Biochemist: The target is a cupin-like domain-containing protein from Neoptera, possibly just one domain of it, and the binder is a nanobody.

Target sequence: MPQQLLRLFRPPEDCDMCRGLRQVDRIANISPANFKKRYTYSGHPVVVTDAMRNWTAQHVFDFRFLKTLYQQLPQAQQSQGCQLIATNSGFANLGEVFNGSQRSNPEPWHIGWRNCDERAAAILHQHYGRPYFLPPSSGERPRLEWIYLGSSGYRETMHIDMVNRPSWQAQLKGSKRWFLHPPPECYYQCESLEVTVEPGEISLSYRTTETKTAGHLAPCVFMDVDSTYLPGRPGHGV

Starting nanobody: QVQLVESGGGLVQAGGSLRLSCAASGSTISDYAMGWYRQAPGKQRELVAAISSEDSIGYADSVKGRFTLSRDNAKNTVYLQMNSLKPEDTAVYYCNVLPFLQYWGQGTQVTVSS

Predicted starting complex, target first:
């Protein structure tokens, strides 16, 4: 179903989750207990500015690194298990991304793929891990869900992510400006929010209730990981 | 194929310094990210420091401020300067091209005595 139609046919939102919000919080050095108390279930968006303490991904994950990795993995370059999203690029699979020329496209572009190769995952996980501010509820390292590359000036269309759980997004290279708009039924009660996410920062939002768009301020590399590390809301409310 | 040879390890007293070298042949290292790993007896191999092809450098928290990674493209060599060494730095140290799926050299032993 197109995302525009999904917005028209979804259940009305409870506006309490956005009433009174005037900014996206930017925080550092937060304990897992305080993070859980303030952000896990509130629906409030947040940026953790010191999120990548024991990581090297923000230094190492660039186009050349990812190209070198996936060129060693011919099955991952085929479309059979690695879902690809490409805007203004025309690529059909990872092989075309890494064996073609991105520099020939004059329009701002954006590509993303879901990593489907366990060998790739093992190598990627050497450079990132569970964010320090997340409670150890699952005990498992989250799988890398999506990797994105985008050119400067790319702007996403406004959309609602249909994810039932909060997700975190790690900004590795470049900066993204996010615009978060309340659901239409709440726009008289809630303000639109704006935040820029810088390299080294992780954002968390409960995306089933917000419409959003983003603009790349520089060439970007980022990761989006589903919230398997966060329990769903207690079985009585979520 | 790139071939990597680690050297520069040895025995040093706590508080001392060592400089490890990773000499490469068969490919130009400036085209790759490079990393130093270490493995202490009975422990898993861990990434210590990494340098991107654009010279962006990251360190594990346990070594930040004490270790410095650098690259000399003319010599096709990566260096790890290790200062203020501690007994817990005792390990075999390995370099590798990043990302790399399966090749590890012999490594170079670093032993820090108290």
């Amino acid at each position: 179903m197109p995302q525009q139609l999904l917005r028209l046919f979804r259940p009305p939102e409870d506006c309490d989750m956005c009433r009174g919000l005037r900014q996206v919080d930017r925080i550092a050095n937060i304990s897992p207990a305080n993070f859980k108390k303030r952000y896990t279930y509130s629906g409030h968006p947040v940026v953790v500015t010191d999120a990548m303490r024991n990581w090297t991904a923000q230094h190492v994950f660039d186009f050349r690194f990812l190209k070198t990795l996936y060129q060693q993995l011919p099955q991952a370059q085929q479309s059979q298990g690695c879902q690809l999203i490409a805007t203004n690029s025309g690529f059909a699979n990872l092989g075309e991304v890494f064996n073609g020329s991105q520099r020939s496209n004059p329009e701002p572009w954006h590509i993303g793929w879901r990593n489907c190769d366990e060998r790739a995952a093992a190598i990627l996980h050497q450079h990132y891990g569970r964010p320090y501010f997340l409670p150890p509820s699952s005990g498992e390292r989250p799988r890398l869900e999506w990797i994105y590359l985008g050119s400067s000036g790319y702007r996403e269309t406004m959309h609602i992510d249909m994810v039932n759980r909060p997700s975190w997004q790690a900004q590795l290279k470049g900066s993204k400006r996010w615009f978060l708009h309340p659901p239409p039924e709440c726009y008289y009660q809630c303000e639109s929010l704006e935040v820029t996410v810088e390299p080294g920062e992780i954002s968390l939002s409960y995306r089933t209730t917000e419409t959003k768009t983003a603009g790349h301020l520089a060439p970007c590399v980022f990761m989006d990981v589903d919230s398997t590390y966060l329990p769903g809301r207690p079985g009585h409310g979520v | 194929q790139v071939q990597l040879v680690e050297s520069g390890g040895g025995l040093v007293q706590a508080g001392g310094s060592l400089r490890l070298s990773c000499a490469a042949s068969g490919s130009t290292i400036s085209d790759y990210a490079m990393g130093w790993y270490r493995q202490a007896p009975g422990k898993q191999r861990e990434l210590v420091a990494a340098i991107s092809s654009e010279d962006s450098i990251g360190y594990a928290d346990s070594v930040k401020g004490r270790f410095t990674l650098s690259r000399d493209n003319a010599k096709n060599t990566v260096y790890l300067q290790m200062n203020s060494l501690k007994p817990e730095d005792t390990a075999v140290y390995y370099c590798n091209v990043l990302p790399f799926l399966q090749y590890w050299g012999q490594g170079t032993q670093v032993t820090v005595s108290s």

How does the design sit?

Structural biologist: Every structure and binding effect here is computed, not measured. Numbering runs sequentially along each chain, with no antibody scheme.

The nanobody covers a largely helical patch. In CDR3, Leu98, Pro99 and Leu101 lie against the target's Phe65, Thr68, Leu69, Leu73, Ile123 and His127. In CDR2, Ser56 and the Ile57 backbone hydrogen-bond to the target's His59. CDR1's Asp31 forms a salt bridge with the target's Arg64, while framework Tyr37 and Asp61 hydrogen-bond to its Gln126 and Asn54, respectively.

Biochemist: If I57S and G58L go into the binder, is the predicted complex more or less stable?

Structural biologist: Far less stable, with no reliable pose. The binder's Gly58 only grazes the target's Thr56 and His59, and leucine may not fit there, but the round doesn't separate the changes.

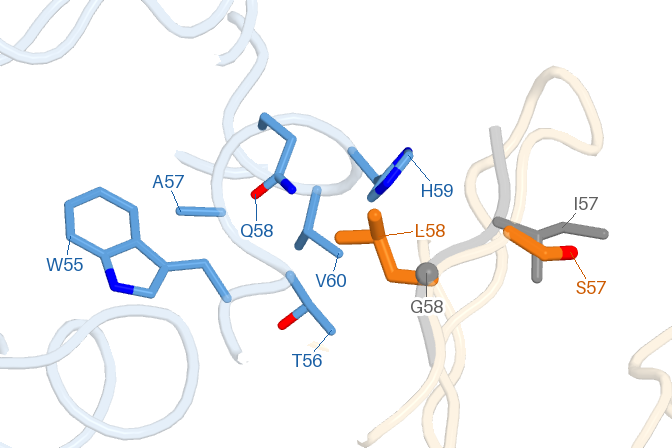
G58L and I57S laid onto the earlier pose near target Thr56 and His59, with old side chains gray, new ones orange and target residues blue. The close-ups each come from a single predicted structure, whose polar contacts are dashed; a bond that most other predictions lack is treated as absent in the text.

Biochemist: Do S56R and P99F make the binder less effective?

Structural biologist: Yes, much less, by prediction, and its placement becomes uncertain. Arginine could disrupt Ser56's hydrogen bond to the target's His59. Phenylalanine could crowd the target's Phe65, Thr68 and Leu69, where Pro99 rests. Either might be responsible.

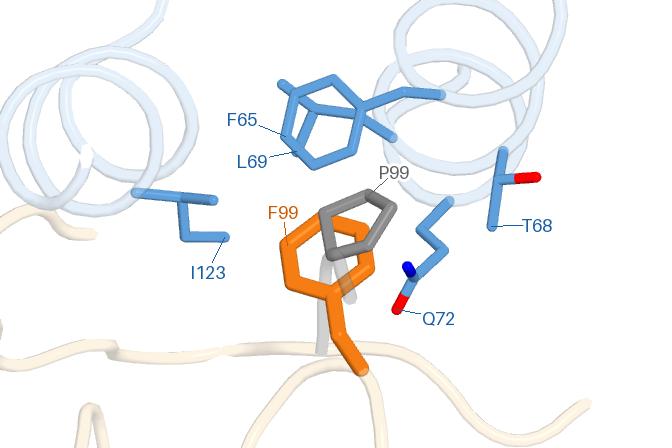
P99F with target Phe65, Thr68, Leu69, Gln72 and Ile123.

Biochemist: Does the S52P variant outperform the current lead?

Structural biologist: No, it is predicted to underperform badly, without a settled pose. Ser52 has little contact with the target's His59, Val60 and Asp62, so I suspect an effect on CDR2's shape: proline restricts the backbone and removes its amide hydrogen.

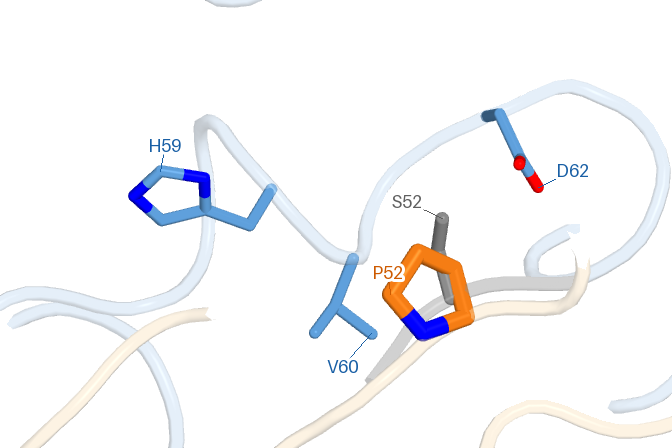
S52P laid onto the earlier pose near target His59, Val60 and Asp62.

Biochemist: What happens to stability with S53D and F100K?

Structural biologist: The computed complex is far less stable and has no dependable arrangement. Ser53 lies near the target's Asp62 and Arg64, so aspartate could meet repulsion as well as attraction. Lysine puts a charge where Phe100 brushes the target's hydrophobic Ile123. Both are plausible costs.

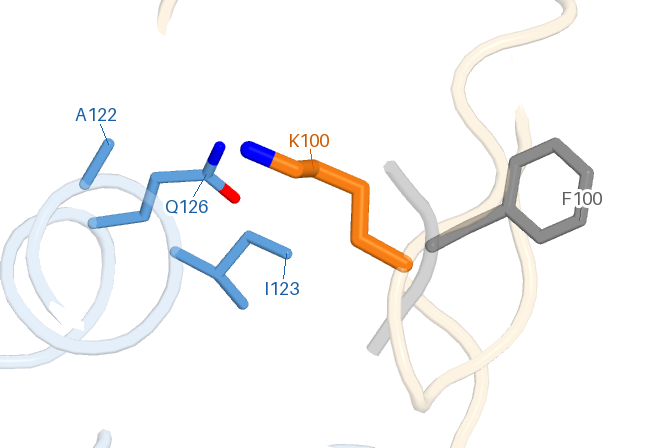
F100K laid onto the earlier pose near target Ala122, Ile123 and Gln126.

Biochemist: Do S30F and A33I weaken the binder?

Structural biologist: Yes, predicted binding is much poorer, and no convincing pose emerges. Both enlarge CDR1 residues that scarcely reach the target, Ser30 near its Arg64 and Ala33 near its Val60 and Phe65. Those light contacts don't explain the loss.

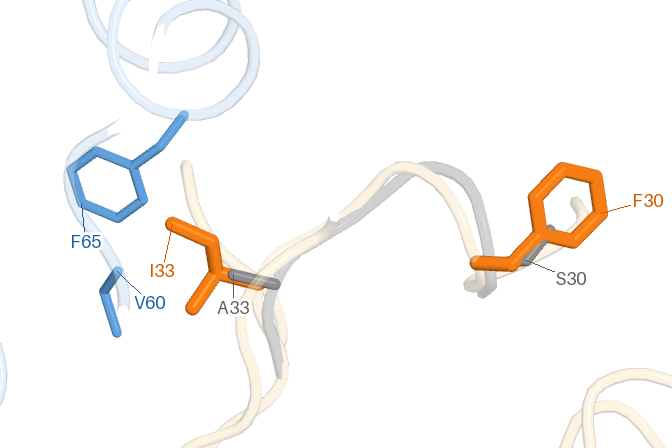
A33I and S30F laid onto the earlier pose, with target Val60 and Phe65.

Biochemist: Does L101P beat the current lead?

Structural biologist: Yes, it outperforms in the prediction and becomes the current lead. Leu101 lies against the target's Leu73 and Ile123, whereas proline makes no lasting contact. Instead, the binder's Phe100 settles onto those residues and Leu69, although Tyr37 loses its hydrogen bond to the target's Gln126. Proline may shape the loop so that the neighboring ring covers this hydrophobic surface.

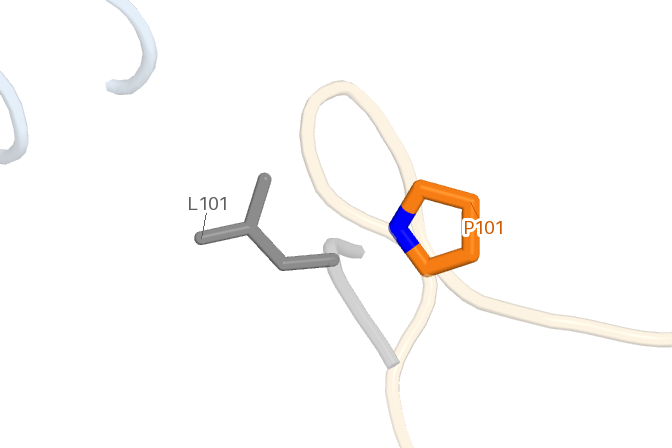
L101P, with the old binder laid onto the new pose and no target residue close enough to draw.

Biochemist: With A33Y added, is the complex more or less stable?

Structural biologist: Less stable, as modelled, so we keep alanine. Yet where alanine just brushes the target's Phe65, tyrosine contacts Val60, Asp62, Arg64 and Phe65, hydrogen-bonding to Asp62 and the Phe65 backbone. The binder's Tyr37 and Ser53 gain hydrogen bonds too. These added contacts don't account for the decline.

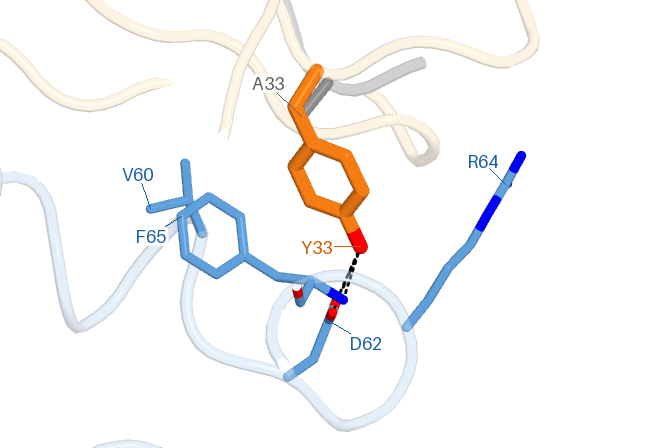
A33Y with target Val60, Asp62, Arg64 and Phe65.

Biochemist: Do S53D and G58H make the binder less effective?

Structural biologist: Yes, far less in the prediction, with no trustworthy pose. Aspartate again goes near the target's Asp62 and Arg64, while histidine replaces glycine beside its Thr56 and His59. Charge repulsion or crowding could be at work.

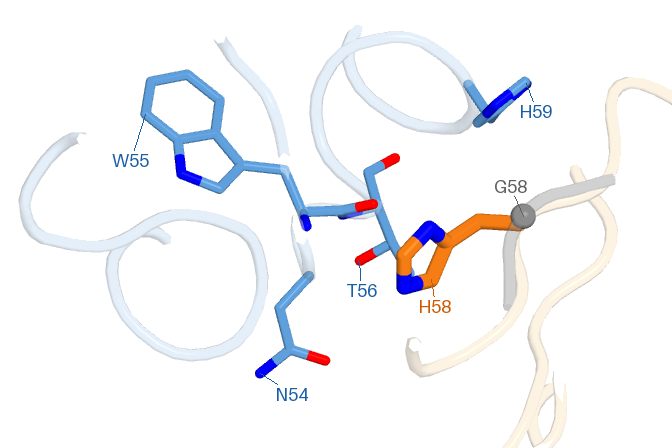
G58H laid onto the earlier pose near target Asn54, Trp55, Thr56 and His59.

Biochemist: Does the variant with D31Y and I57T outperform the current lead?

Structural biologist: No, they are expected to perform alike, and the lead stays. Tyr31 gives up aspartate's salt bridge and backbone hydrogen bond to the target's Arg64, suggesting these are dispensable here. Thr57 keeps the bond to the target's His59, which uses the binder's backbone.

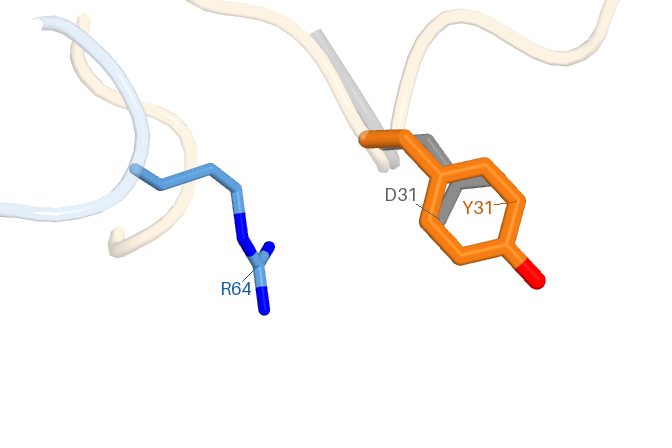
D31Y with target Arg64.

Biochemist: If A33Y and S56D go in together, is the complex more or less stable?

Structural biologist: More stable, by computation, and both carry forward. Tyr33 again reaches well beyond alanine, to the target's Asp62, Arg64 and Phe65. Asp56 retains serine's contacts with the target's His59 and adds a salt bridge to its Lys173. Elsewhere, the binder's Tyr37 and Ser53 gain hydrogen bonds, and a close like-charge pairing between its Glu54 and the target's Asp62 disappears.

Since A33Y alone fares worse, S56D makes the difference when tyrosine is present, plausibly through that salt bridge. We don't see S56D by itself.

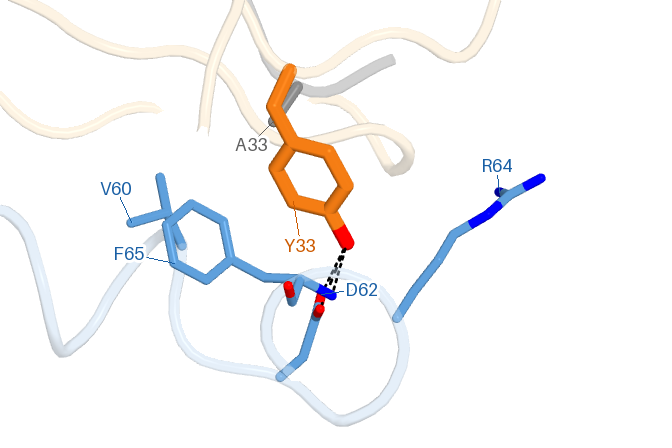
A33Y with target Val60, Asp62, Arg64 and Phe65.

Biochemist: Do Y33A and F100D reduce the binder's effectiveness?

Structural biologist: No, it is predicted to be about equally effective, so the lead stands. Alanine surrenders tyrosine's hydrogen bonds and most of its packing. Asp100 loses phenylalanine's contacts with the target's Leu69, Gln72 and Leu73, but keeps Ile123 and forms a salt bridge with Arg119. That may offset the losses, or the rings may matter less than their contacts suggest.

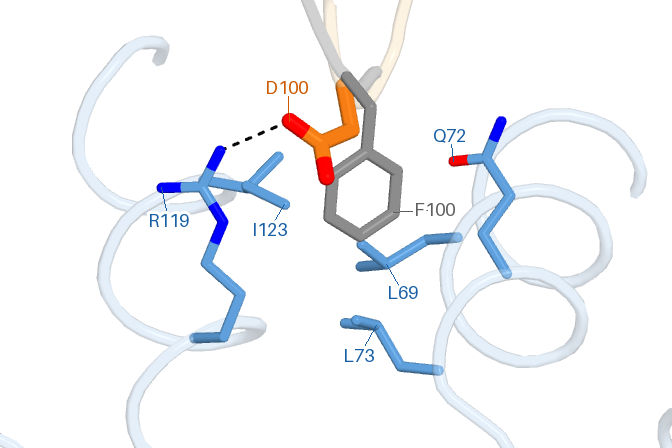
F100D with target Leu69, Gln72, Leu73, Arg119 and Ile123.

Biochemist: Does the variant with Y33L and E54Q do better than the current lead?

Structural biologist: No, it is predicted to do far worse, with no clear pose. Leucine cannot make tyrosine's hydrogen bonds to the target's Asp62 and Phe65, but neither can alanine, which is tolerated alongside F100D. Leucine's branched shape could be the trouble, or removing Glu54's charge near the target's Arg64.

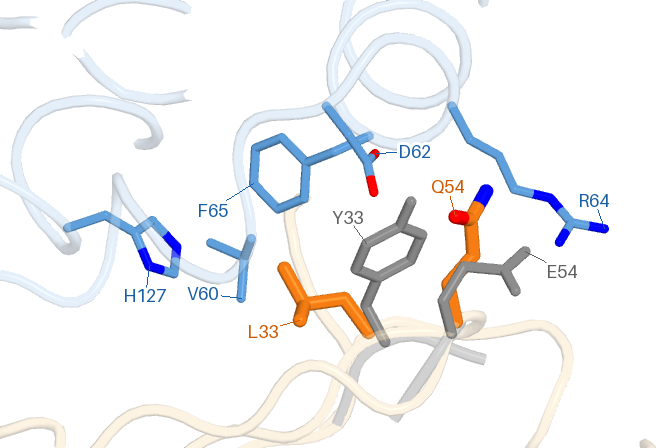
Y33L and E54Q laid onto the earlier pose near target Val60, Asp62, Arg64 and Phe65.

Biochemist: Would I57G leave the complex more or less stable?

Structural biologist: About equally stable in the model, and isoleucine stays. Glycine preserves the backbone hydrogen bond to the target's His59, so the side chain appears to contribute little.

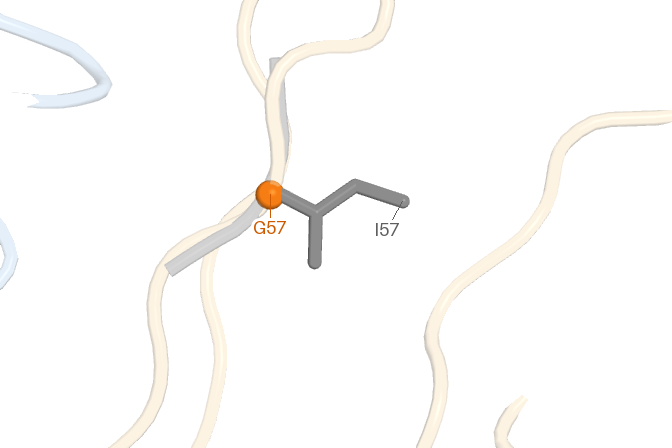
I57G, with no target residue close enough to draw.

Biochemist: Do D31T and G58A impair the binder?

Structural biologist: Yes, severely, according to the prediction, and its pose is unresolved. In this lead Asp31 only skims the target's Arg64, and tyrosine was tolerated there earlier. Suspicion falls on Gly58, where even a methyl group might crowd the target's Thr56 and His59 or strain the backbone, though no round changes it alone.

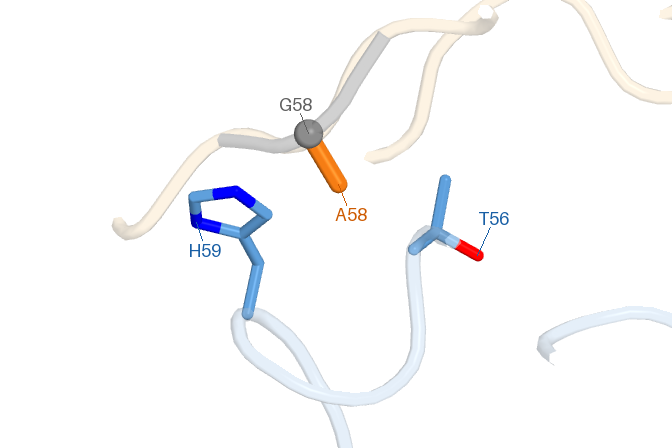
G58A laid onto the earlier pose near target Thr56 and His59.

Biochemist: Does the variant with Y32K and P99L outperform the current lead?

Structural biologist: Yes, it is predicted to, and it takes over as the lead. Neither tyrosine nor lysine at 32 holds a steady target contact here. Leu99 meets the target's Phe65, Thr68 and Leu69, as proline does. The binder's Leu98 gains contact with the target's Val60, while Ser52 loses that contact and Ser53 loses its hydrogen bond to the target's Arg64. Leucine may fit the hydrophobic surface better, but the credit belongs to the pair.

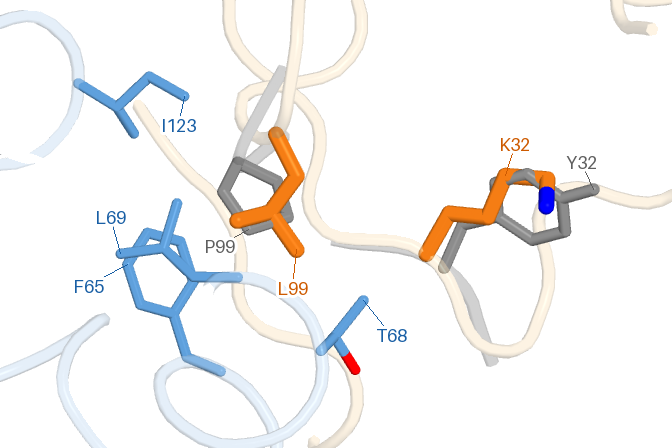
P99L and Y32K, with target Phe65, Thr68, Leu69 and Ile123.

Biochemist: And with L99M, is the complex more or less stable?

Structural biologist: About equally stable, as computed, so leucine remains. Methionine is similar in size and hydrophobicity, and it lies against the same target residues, Phe65, Thr68 and Leu69.

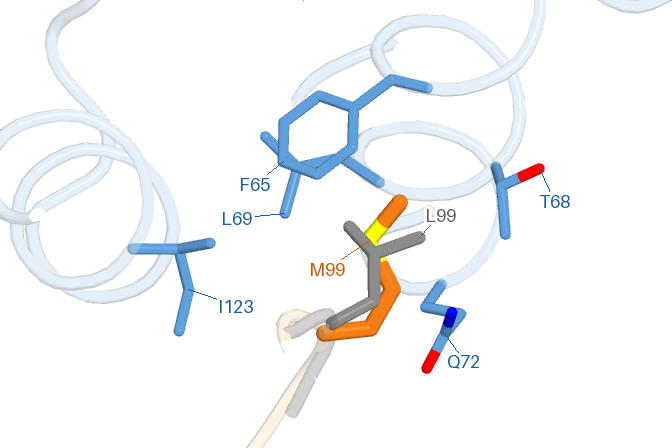
L99M with target Phe65, Thr68, Leu69, Gln72 and Ile123.

Biochemist: Which design is best overall?

Structural biologist: The one carrying Y32K, A33Y, S56D, P99L and L101P. It is predicted to bind far better than the start, with a confidently modelled interface.

Final nanobody: QVQLVESGGGLVQAGGSLRLSCAASGSTISDKYMGWYRQAPGKQRELVAAISSEDDIGYADSVKGRFTLSRDNAKNTVYLQMNSLKPEDTAVYYCNVLLFPQYWGQGTQVTVSS

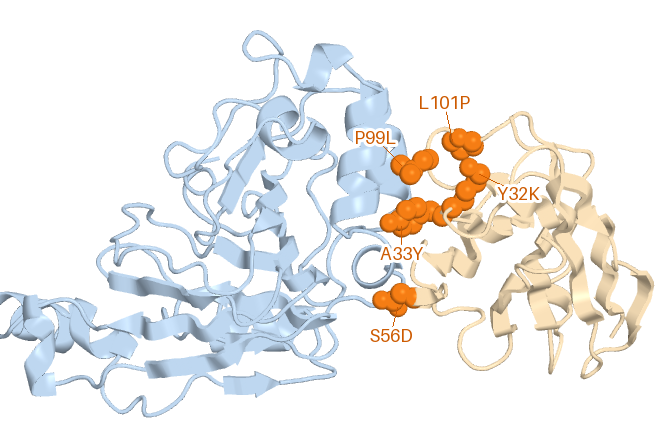
The whole final complex, with the target pale blue, the binder pale orange and side chains that differ from the start as orange spheres.

Biochemist: So what does this target want from a binder?

Structural biologist: The predictions favor a hydrophobic CDR3. That means Leu98 against the target's Val60 and His127, leucine or methionine at 99 against its Phe65, Thr68 and Leu69, and Phe100 over its Leu69, Leu73 and Ile123, apparently positioned by Pro101. Aspartate at 100 is tolerated together with Ala33.

Around that patch, they favor Asp56, which reaches the target's His59 and Lys173, combined with Tyr33, which meets its Asp62, Arg64 and Phe65. Tyr33 introduced alone is a setback. Framework Tyr37 and Asp61 add hydrogen bonds to the target's Gln126 and Asn54. Position 57 works through its backbone and accepts isoleucine, threonine or glycine, while Asp31's salt bridge seems optional.

The predictions argue against proline at 52. More tentatively, because these changes only come in pairs, they argue against replacing Gly58, and against aspartate at 53, arginine at 56, leucine or isoleucine at 33, phenylalanine at 99 and lysine at 100.